# Interface replacements in a minibinder against an Acinetobacter BLUF protein

The target is a BLUF domain-containing protein from Acinetobacter shaoyimingii. Its site spans a helical face, neighboring strands and several loops, and the binder is a helical miniprotein of 77 residues. All structures and outcomes here come from computation, and none has been measured.

Target sequence: MLYQFCYCSTASTKPPEIFDDLRSILTEAYHFNHYHEISGVLYYADGYFFQCVEGEKQHLDQLVEKLKKDQRHKDLKFYGFKIIAERNFAAWKMKYVARHSEIKTYLSDLGFDSFNLNDLDDDAIDILLDILIKADDQPLKSPD

Starting binder sequence: MIKEKIYEALESAEPYLSKEEFESIKSNLDKIFKDGDKEALNQAFIQFPSLNERPELPDENVDKISKAINYLLYLLQ

In silico complex, binder last:
Amino acid sequence: MLYQFCYCSTASTKPPEIFDDLRSILTEAYHFNHYHEISGVLYYADGYFFQCVEGEKQHLDQLVEKLKKDQRHKDLKFYGFKIIAERNFAAWKMKYVARHSEIKTYLSDLGFDSFNLNDLDDDAIDILLDILIKADDQPLKSPD
Amino acid sequence: MIKEKIYEALESAEPYLSKEEFESIKSNLDKIFKDGDKEALNQAFIQFPSLNERPELPDENVDKISKAINYLLYLLQ
């Protein structure tokens, strides 16, 4: 049975130190997710993280425990588990998304400040997730 | 190709970088694709996301750099 969970958090460090944290987070997440057959997305902008991950419940439970102990972020807000029929990020062990106009425009049109994701409710997170699913083309794109 | 897309992202951002920054990132990419240099890959994972947080960088460049970061993550496979 395939599960999904999302969370928001605040980065513990600021630029330039945050970029070394981000490097280690991305590389560790890639390896952990590869080993446990997890797929997902990590969004980082202006000191805030959003992550959505997909996989088997037991492996996602392990990830949740690691996230709670991770000192590279704080103020964690978990949006719970959902059962999903198919992966949204199947091609990605960890899809990285940064600040860009499409995300900012969509959040602004909905009345949200894109700089503080921790204030978003469940409905807003679903919308953000939909943007993140659609924001990227294929990971191994072939030109026409 | 993935390699060409990563270099294109860097080259498109050149007007917004100092010569030293551009050459540093390019040198790391050259090492990654020539020798599979893991330390250069680690440095690229620091350098590319840091470009995306610069307020002077246009959104179209942020998009290209984000795609380059995702391509670099595929190189870990």

Initially, binder helix 3 lies against target F19, L22 and R23, while helix 4 meets target L26, W92 and Y96. Each variant is made from and compared with the incumbent, the best design so far. Replacements always refer to the binder.

## 1. E53->Q + Y74->I

Predicted affinity is lower, and the starting design remains the incumbent. In helix 3, Q53 still meets target F19 and Y44 and adds R99. It sheds the like-charge pairing with target D46, but also a hydrogen bond to that residue's backbone. In helix 4, I74 retains contact with target L140. The lost bond or the smaller side chain at 74 could be responsible.

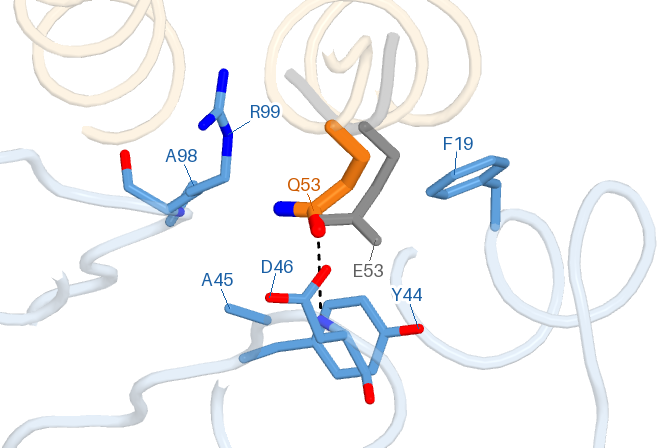
E53->Q near target F19, Y44, D46 and R99, with the old side chain gray, the new one orange and target residues blue. In every panel, a dashed line is a polar contact in that particular model; a bond that most other predictions lack is treated as absent in the text.

## 2. L73->D + Y74->W

This variant gives a large predicted loss and is dropped. Its placement on the target is too uncertain to assign contacts. Previously, binder L73 rested against target L26 and binder Y74 against target L140. A carboxylate probably suits the first nonpolar spot poorly, though the bulky tryptophan may also interfere.

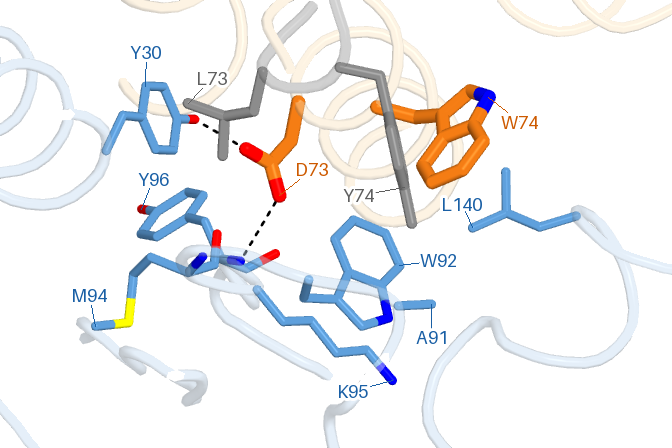
L73->D + Y74->W with target Y30, W92, M94, Y96 and L140.

## 3. P49->L + S66->N

Predicted affinity is much higher, and both replacements enter the incumbent. In helix 3, P49 met only target L22, whereas L49 also reaches R23 and Y96. In helix 4, S66 only grazed target Y96 and A98, whereas N66 hydrogen-bonds to their backbones and lies against V97. Binder Y71 also gains contact with target L140.

Leucine plausibly fills nonpolar space and favors the helix, while the longer amide can satisfy exposed backbone groups. Their separate contributions are unresolved.

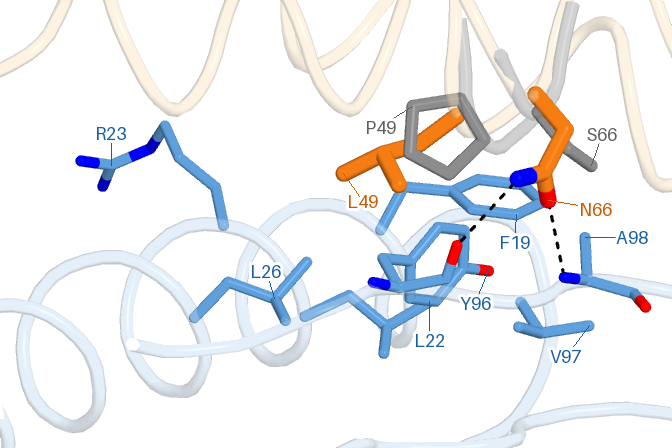
P49->L + S66->N with target L22, R23, Y96, V97 and A98.

## 4. Y71->D + L73->K

The pair is expected to hurt greatly and is discarded. No reliable bound arrangement emerges. In the incumbent, Y71 covers target L140, and L73 sits among target L26, T27 and Y30. Both replacements bring charge to these uncharged surfaces, where giving up water is likely to be costly.

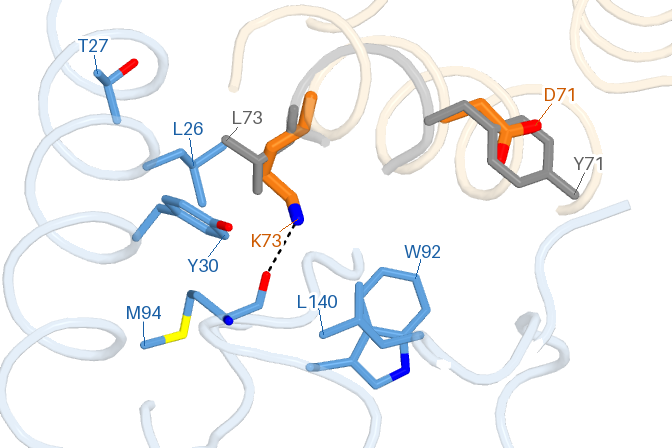
Y71->D + L73->K with target L26, T27, Y30 and L140.

## 5. N42->D + I46->T + E53->V

The result is a predicted loss, so the incumbent stands. D42 adds a salt bridge to the existing contact with target R23, and binder D59 forms another with target K104. However, T46 meets target F19 in place of R23, and binder L76 leaves target T27. V53 keeps target F19 and Y44 without the repulsive charge near D46.

The better charge pairing evidently does not suffice. Threonine and valine both favor helices less than the residues they replace, which may matter in helix 3.

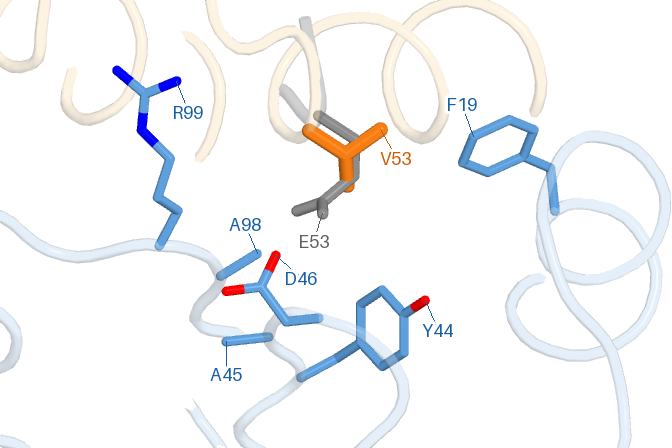
E53->V with target F19, Y44, D46 and R99.

## 6. L29->V + D63->S + K67->R

Predicted affinity is higher, and this variant becomes the incumbent. Position 29 in helix 2 and position 63 in helix 4 have no persistent target contact before or after. R67 lies against target D136, as K67 did, while binder E53 moves away from target Y44 and D46.

The contacts do not clearly explain the gain. Removing an acid at 63 may ease the approach to the acidic target D136.

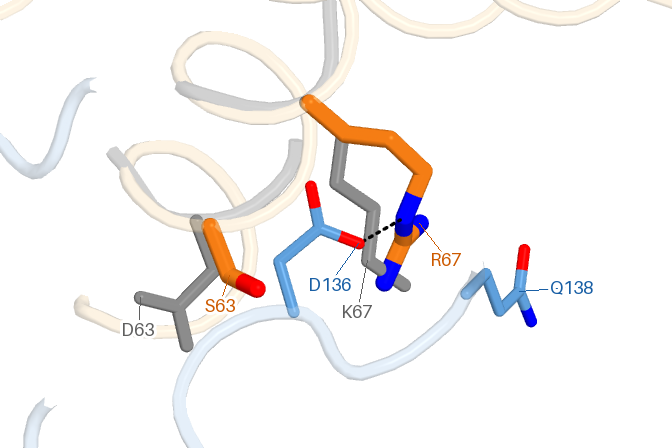
D63->S + K67->R with target D136 and Q138.

## 7. D59->N + L75->V

Predicted affinity is essentially unchanged, and neither replacement is kept. N59 preserves the hydrogen bond to target S101, suggesting that it needs no charge. Position 75 remains without a lasting target contact. Elsewhere, binder I46 gains target D20, binder N42 loses its hydrogen bond to target R23, and binder L73 and L76 leave target T27.

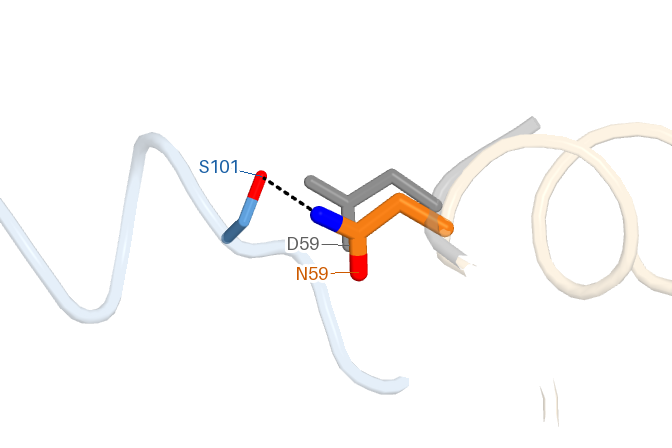
D59->N beside target S101.

## 8. M1->N + F45->E

These replacements are expected to hurt and are not adopted. The binder's first residue has no stable contact in either form. In helix 3, F45 spans target R23 and L26, but E45 retains only R23, without a salt bridge. Binder L73 also loses target T27. The loss of aromatic cover over the target helix is the likelier cause.

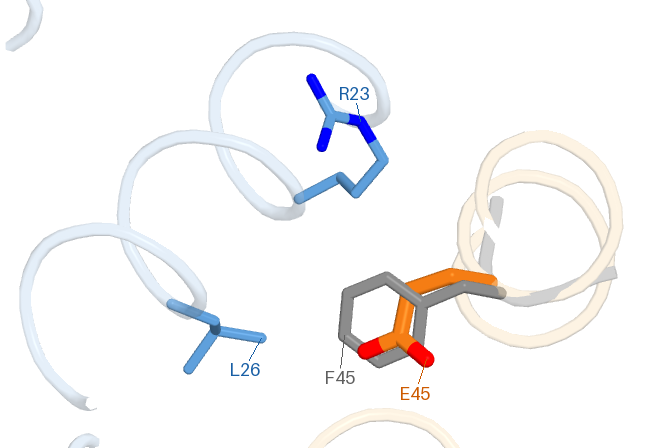
F45->E with target R23 and L26.

## 9. N52->Y + E53->D + V62->L

The variant shows a predicted loss and is set aside. Y52 keeps the contact with target A98 and the backbone hydrogen bond to R99, and now also leans on R99. D53 retains target F19 and adds P15, while L62 only brushes target R99, like V62. The added contacts leave the loss unexplained, although aspartate's low helix propensity could contribute.

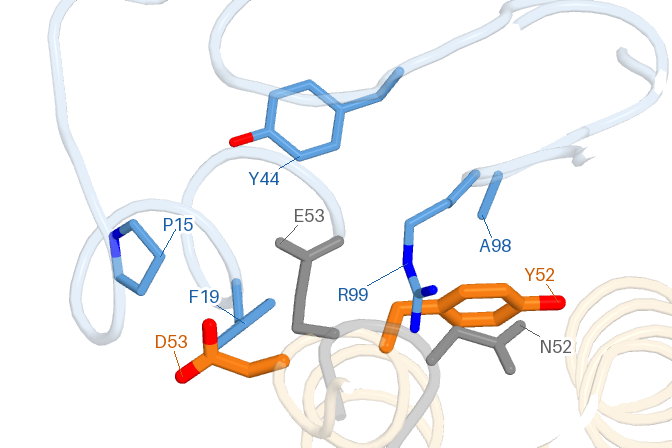
N52->Y + E53->D with target P15, F19, A98 and R99.

## 10. N52->Q + N70->M

Predicted affinity is much lower, leaving the incumbent in place. Q52 still touches target A98, but the backbone hydrogen bond to R99 disappears. In helix 4, M70 keeps target W92 and Y96 and adds K95 and L140, yet cannot reproduce the hydrogen bond from N70 to the Y96 backbone. Binder L76 also loses target T27. Broader nonpolar contact seems a poor exchange for these bonds.

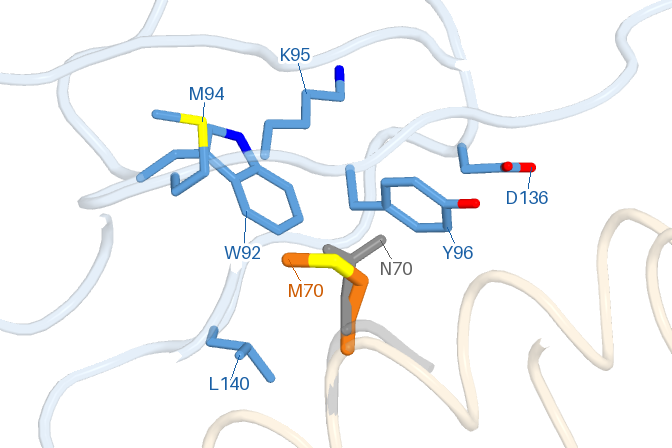
N70->M with target W92, K95, Y96 and L140.

## 11. E53->P + N66->S

This combination is expected to hurt and goes no further. Returning to serine at 66 removes the hydrogen bonds to the target Y96 and A98 backbones and the contact with V97, leaving glancing contact with A98 and D136. P53 still meets target F19, though proline may distort helix 3. Binder D59 gains a salt bridge to target R99, while binder N42 loses its bond to target R23. The result supports a role for N66 without isolating it.

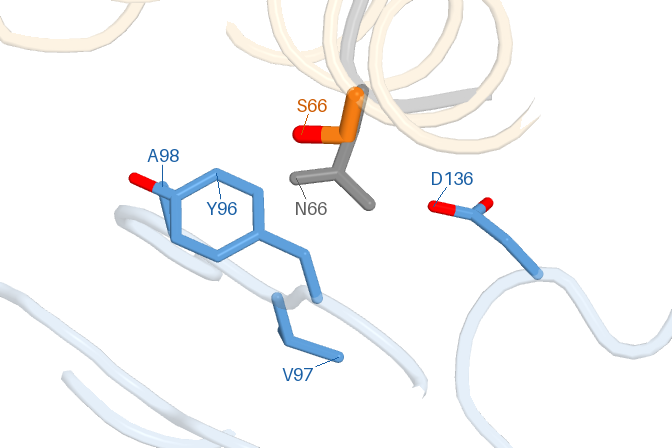
N66->S with target Y96, V97, A98 and D136.

## 12. I2->A + L49->E + L73->N

A large predicted loss follows, and the incumbent is retained. A2 gives up only a marginal contact with target K141. E49 stays against target F19, L22 and Y96 and hydrogen-bonds to Y96, but loses R23. N73 merely skims target L26, T27 and M94, where L73 sat firmly against L26, T27 and Y30. Binder L76 loses target T27 too. Polar groups at both leucine positions probably undermine the hydrophobic interface.

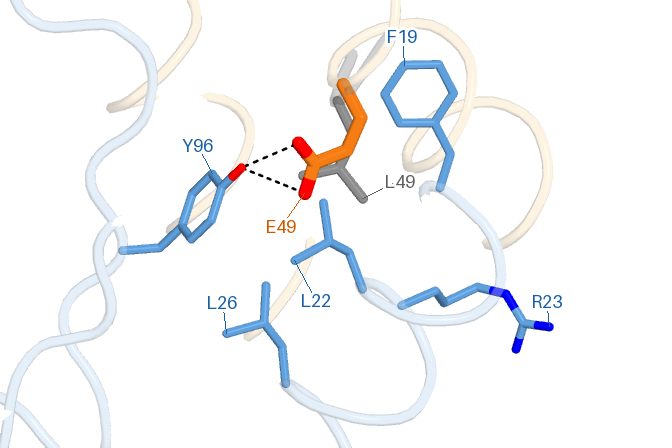
L49->E with target F19, L22, R23 and Y96.

## 13. L49->E + L57->D

Predicted affinity is again much lower, and the variant is rejected. E49 bonds to target Y96 and keeps F19, but loses L22 and R23. In the binder loop, D57 gives up the light touch of L57 on target R99. Binder F45, I46 and L73 lose target L26, R23 and T27, respectively, although binder L76 gains R23. The new hydrogen bond probably cannot repay the cost of a charge among nonpolar side chains.

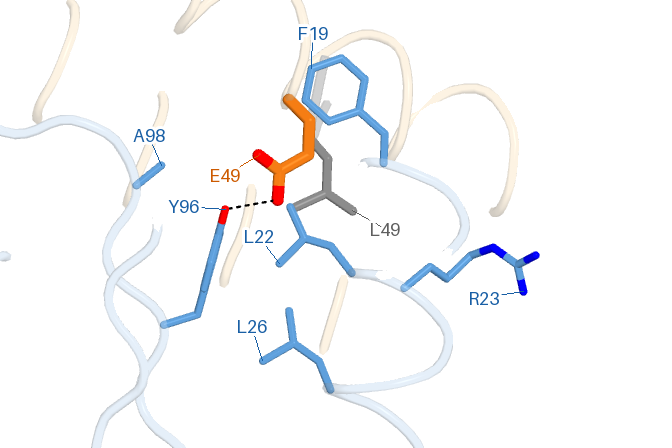
L49->E with target F19, L22, R23, L26 and Y96.

## 14. N52->M + R67->E

The predicted effect is neutral, so the incumbent stays. M52 preserves both the contact with target A98 and the backbone hydrogen bond to R99. E67 loses the contact that R67 made with target D136. Unless the effects cancel, neither the amide at 52 nor the positive charge at 67 appears essential.

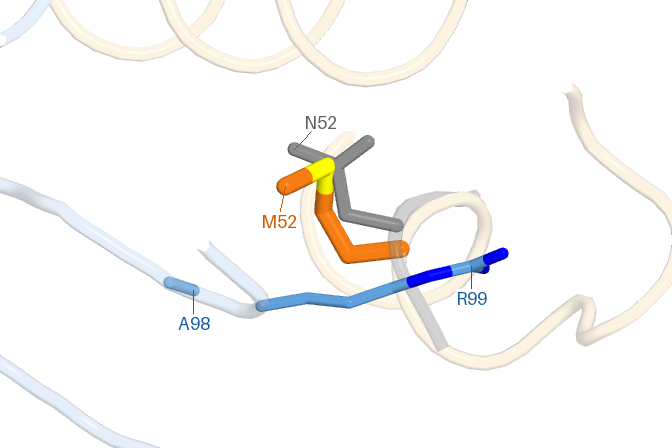
N52->M with target A98 and R99.

## 15. N52->A + R54->K

The pair yields a predicted gain and is carried forward. A52 gives up contact with target A98, but both it and K54, in the following loop, keep their backbone hydrogen bonds to target R99. No new contact accounts for the gain. Alanine may stabilize the end of helix 3, though the lysine could equally contribute.

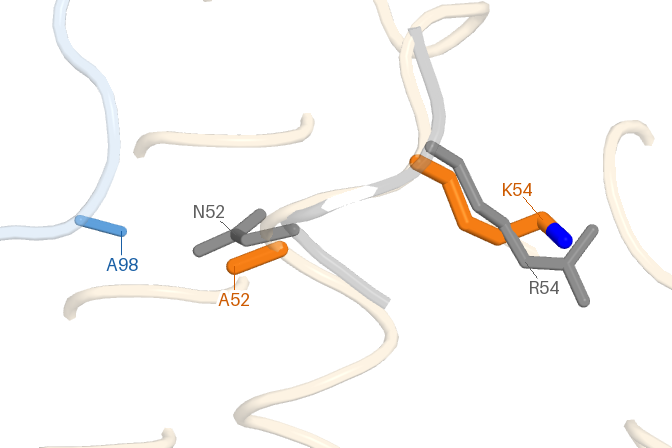
N52->A + R54->K near target A98.

## 16. I46->W + L49->E

This variant is expected to hurt severely and is not kept. The complex cannot be modelled with confidence. In the incumbent, I46 meets target F19, D20 and R23, and L49 meets target F19, L22, R23 and Y96. Tryptophan may crowd this patch, while glutamate at 49 has now accompanied a large predicted loss with each set of partners.

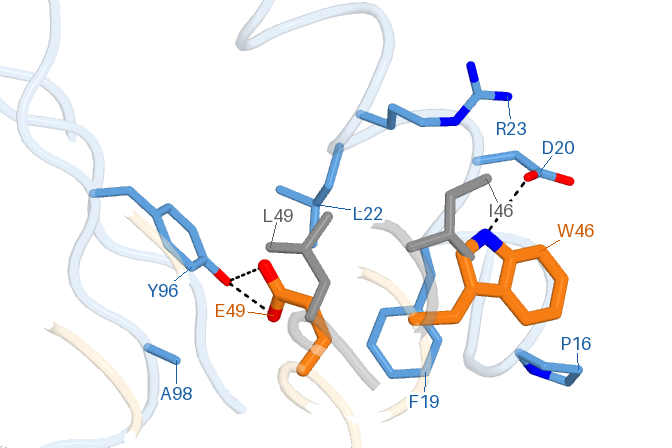
I46->W + L49->E with target F19, D20, L22, R23 and Y96.

## 17. E53->L + L73->Q

Predicted affinity is far lower, and the incumbent holds. L53 keeps target F19 and Y44 but loses R99, which E53 reaches in the incumbent. Q73 retains target Y30, loses T27, and trades nonpolar contact with L26 for a hydrogen bond to its backbone.

Binder N42 leaves target R23, and binder I46 and L49 leave target F19. New contacts from binder I2 to target L140, and from binder D59 to target R99 (a salt bridge) and S101, apparently cannot offset this loosening.

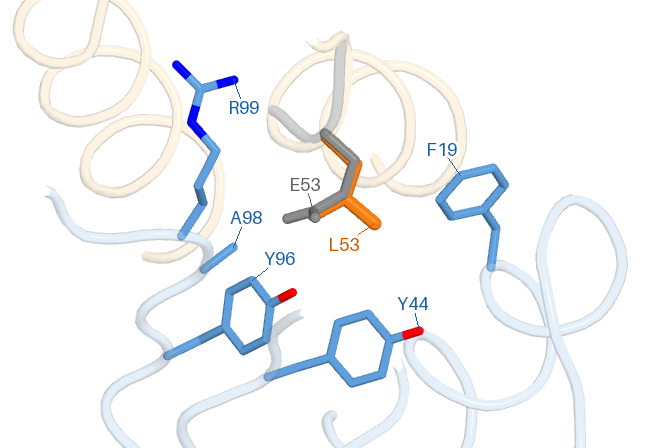
E53->L with target F19, Y44 and R99.

## 18. E53->L + N66->L

The outcome is a large predicted loss, and the variant is discarded. L53 again loses target R99. L66 lies against target Y96 and V97, but its side chain cannot hydrogen-bond to the Y96 and A98 backbones as N66 does. Binder A52 loses its bond to target R99. Binder I46 and L49 leave target F19, as in the previous variant, so that shift may stem from the shared L53.

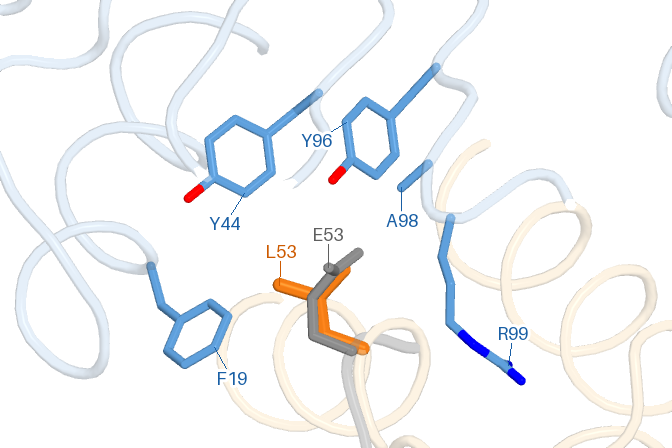
E53->L with target F19, Y44, Y96, A98 and R99.

## Final design and target preferences

The best design is variant 15, which carries L29->V + P49->L + N52->A + R54->K + D63->S + S66->N + K67->R. Its modelled interface is confident, and its predicted affinity is much higher than that of the starting design.

Final binder sequence: MIKEKIYEALESAEPYLSKEEFESIKSNVDKIFKDGDKEALNQAFIQFLSLAEKPELPDENVSKINRAINYLLYLLQ

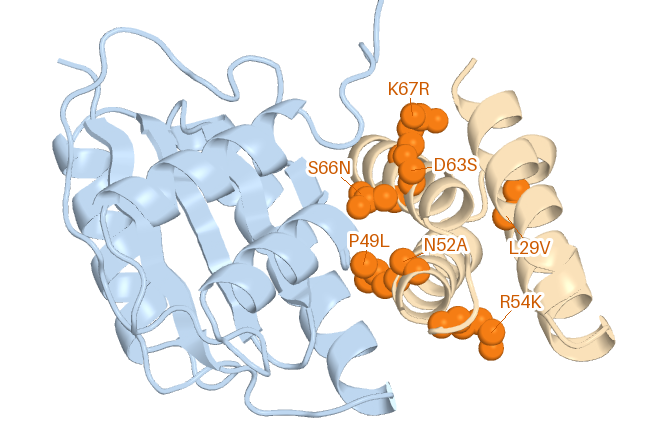
The final complex, with the target pale blue, the binder pale orange and side chains that differ from the start as orange spheres.

The predictions favor nonpolar side chains along the target's helical face: binder L49 against target F19, L22, R23 and Y96, binder L73 against target L26, T27 and Y30, and binder F45 and I46 around target R23. Along the target backbone at Y96 and A98, they favor hydrogen-bonding amides, supplied by binder N66 and N70. Binder positions 52, 54 and 57 bond to target R99 through the backbone, and alanine suffices at 52.

Glutamate remains the preferred choice at binder position 53, since every alternative appears in a variant with lower predicted affinity. Binder positions 59 and 67 seem more tolerant. Because all replacements come in combinations, these individual preferences are inferences.

The predictions chiefly disfavor glutamate at binder position 49, charged or polar residues at 73, and nonpolar substitutes for the asparagines at 66 and 70. A new salt bridge or hydrogen bond is not expected to rescue a design that gives up its hydrophobic contacts.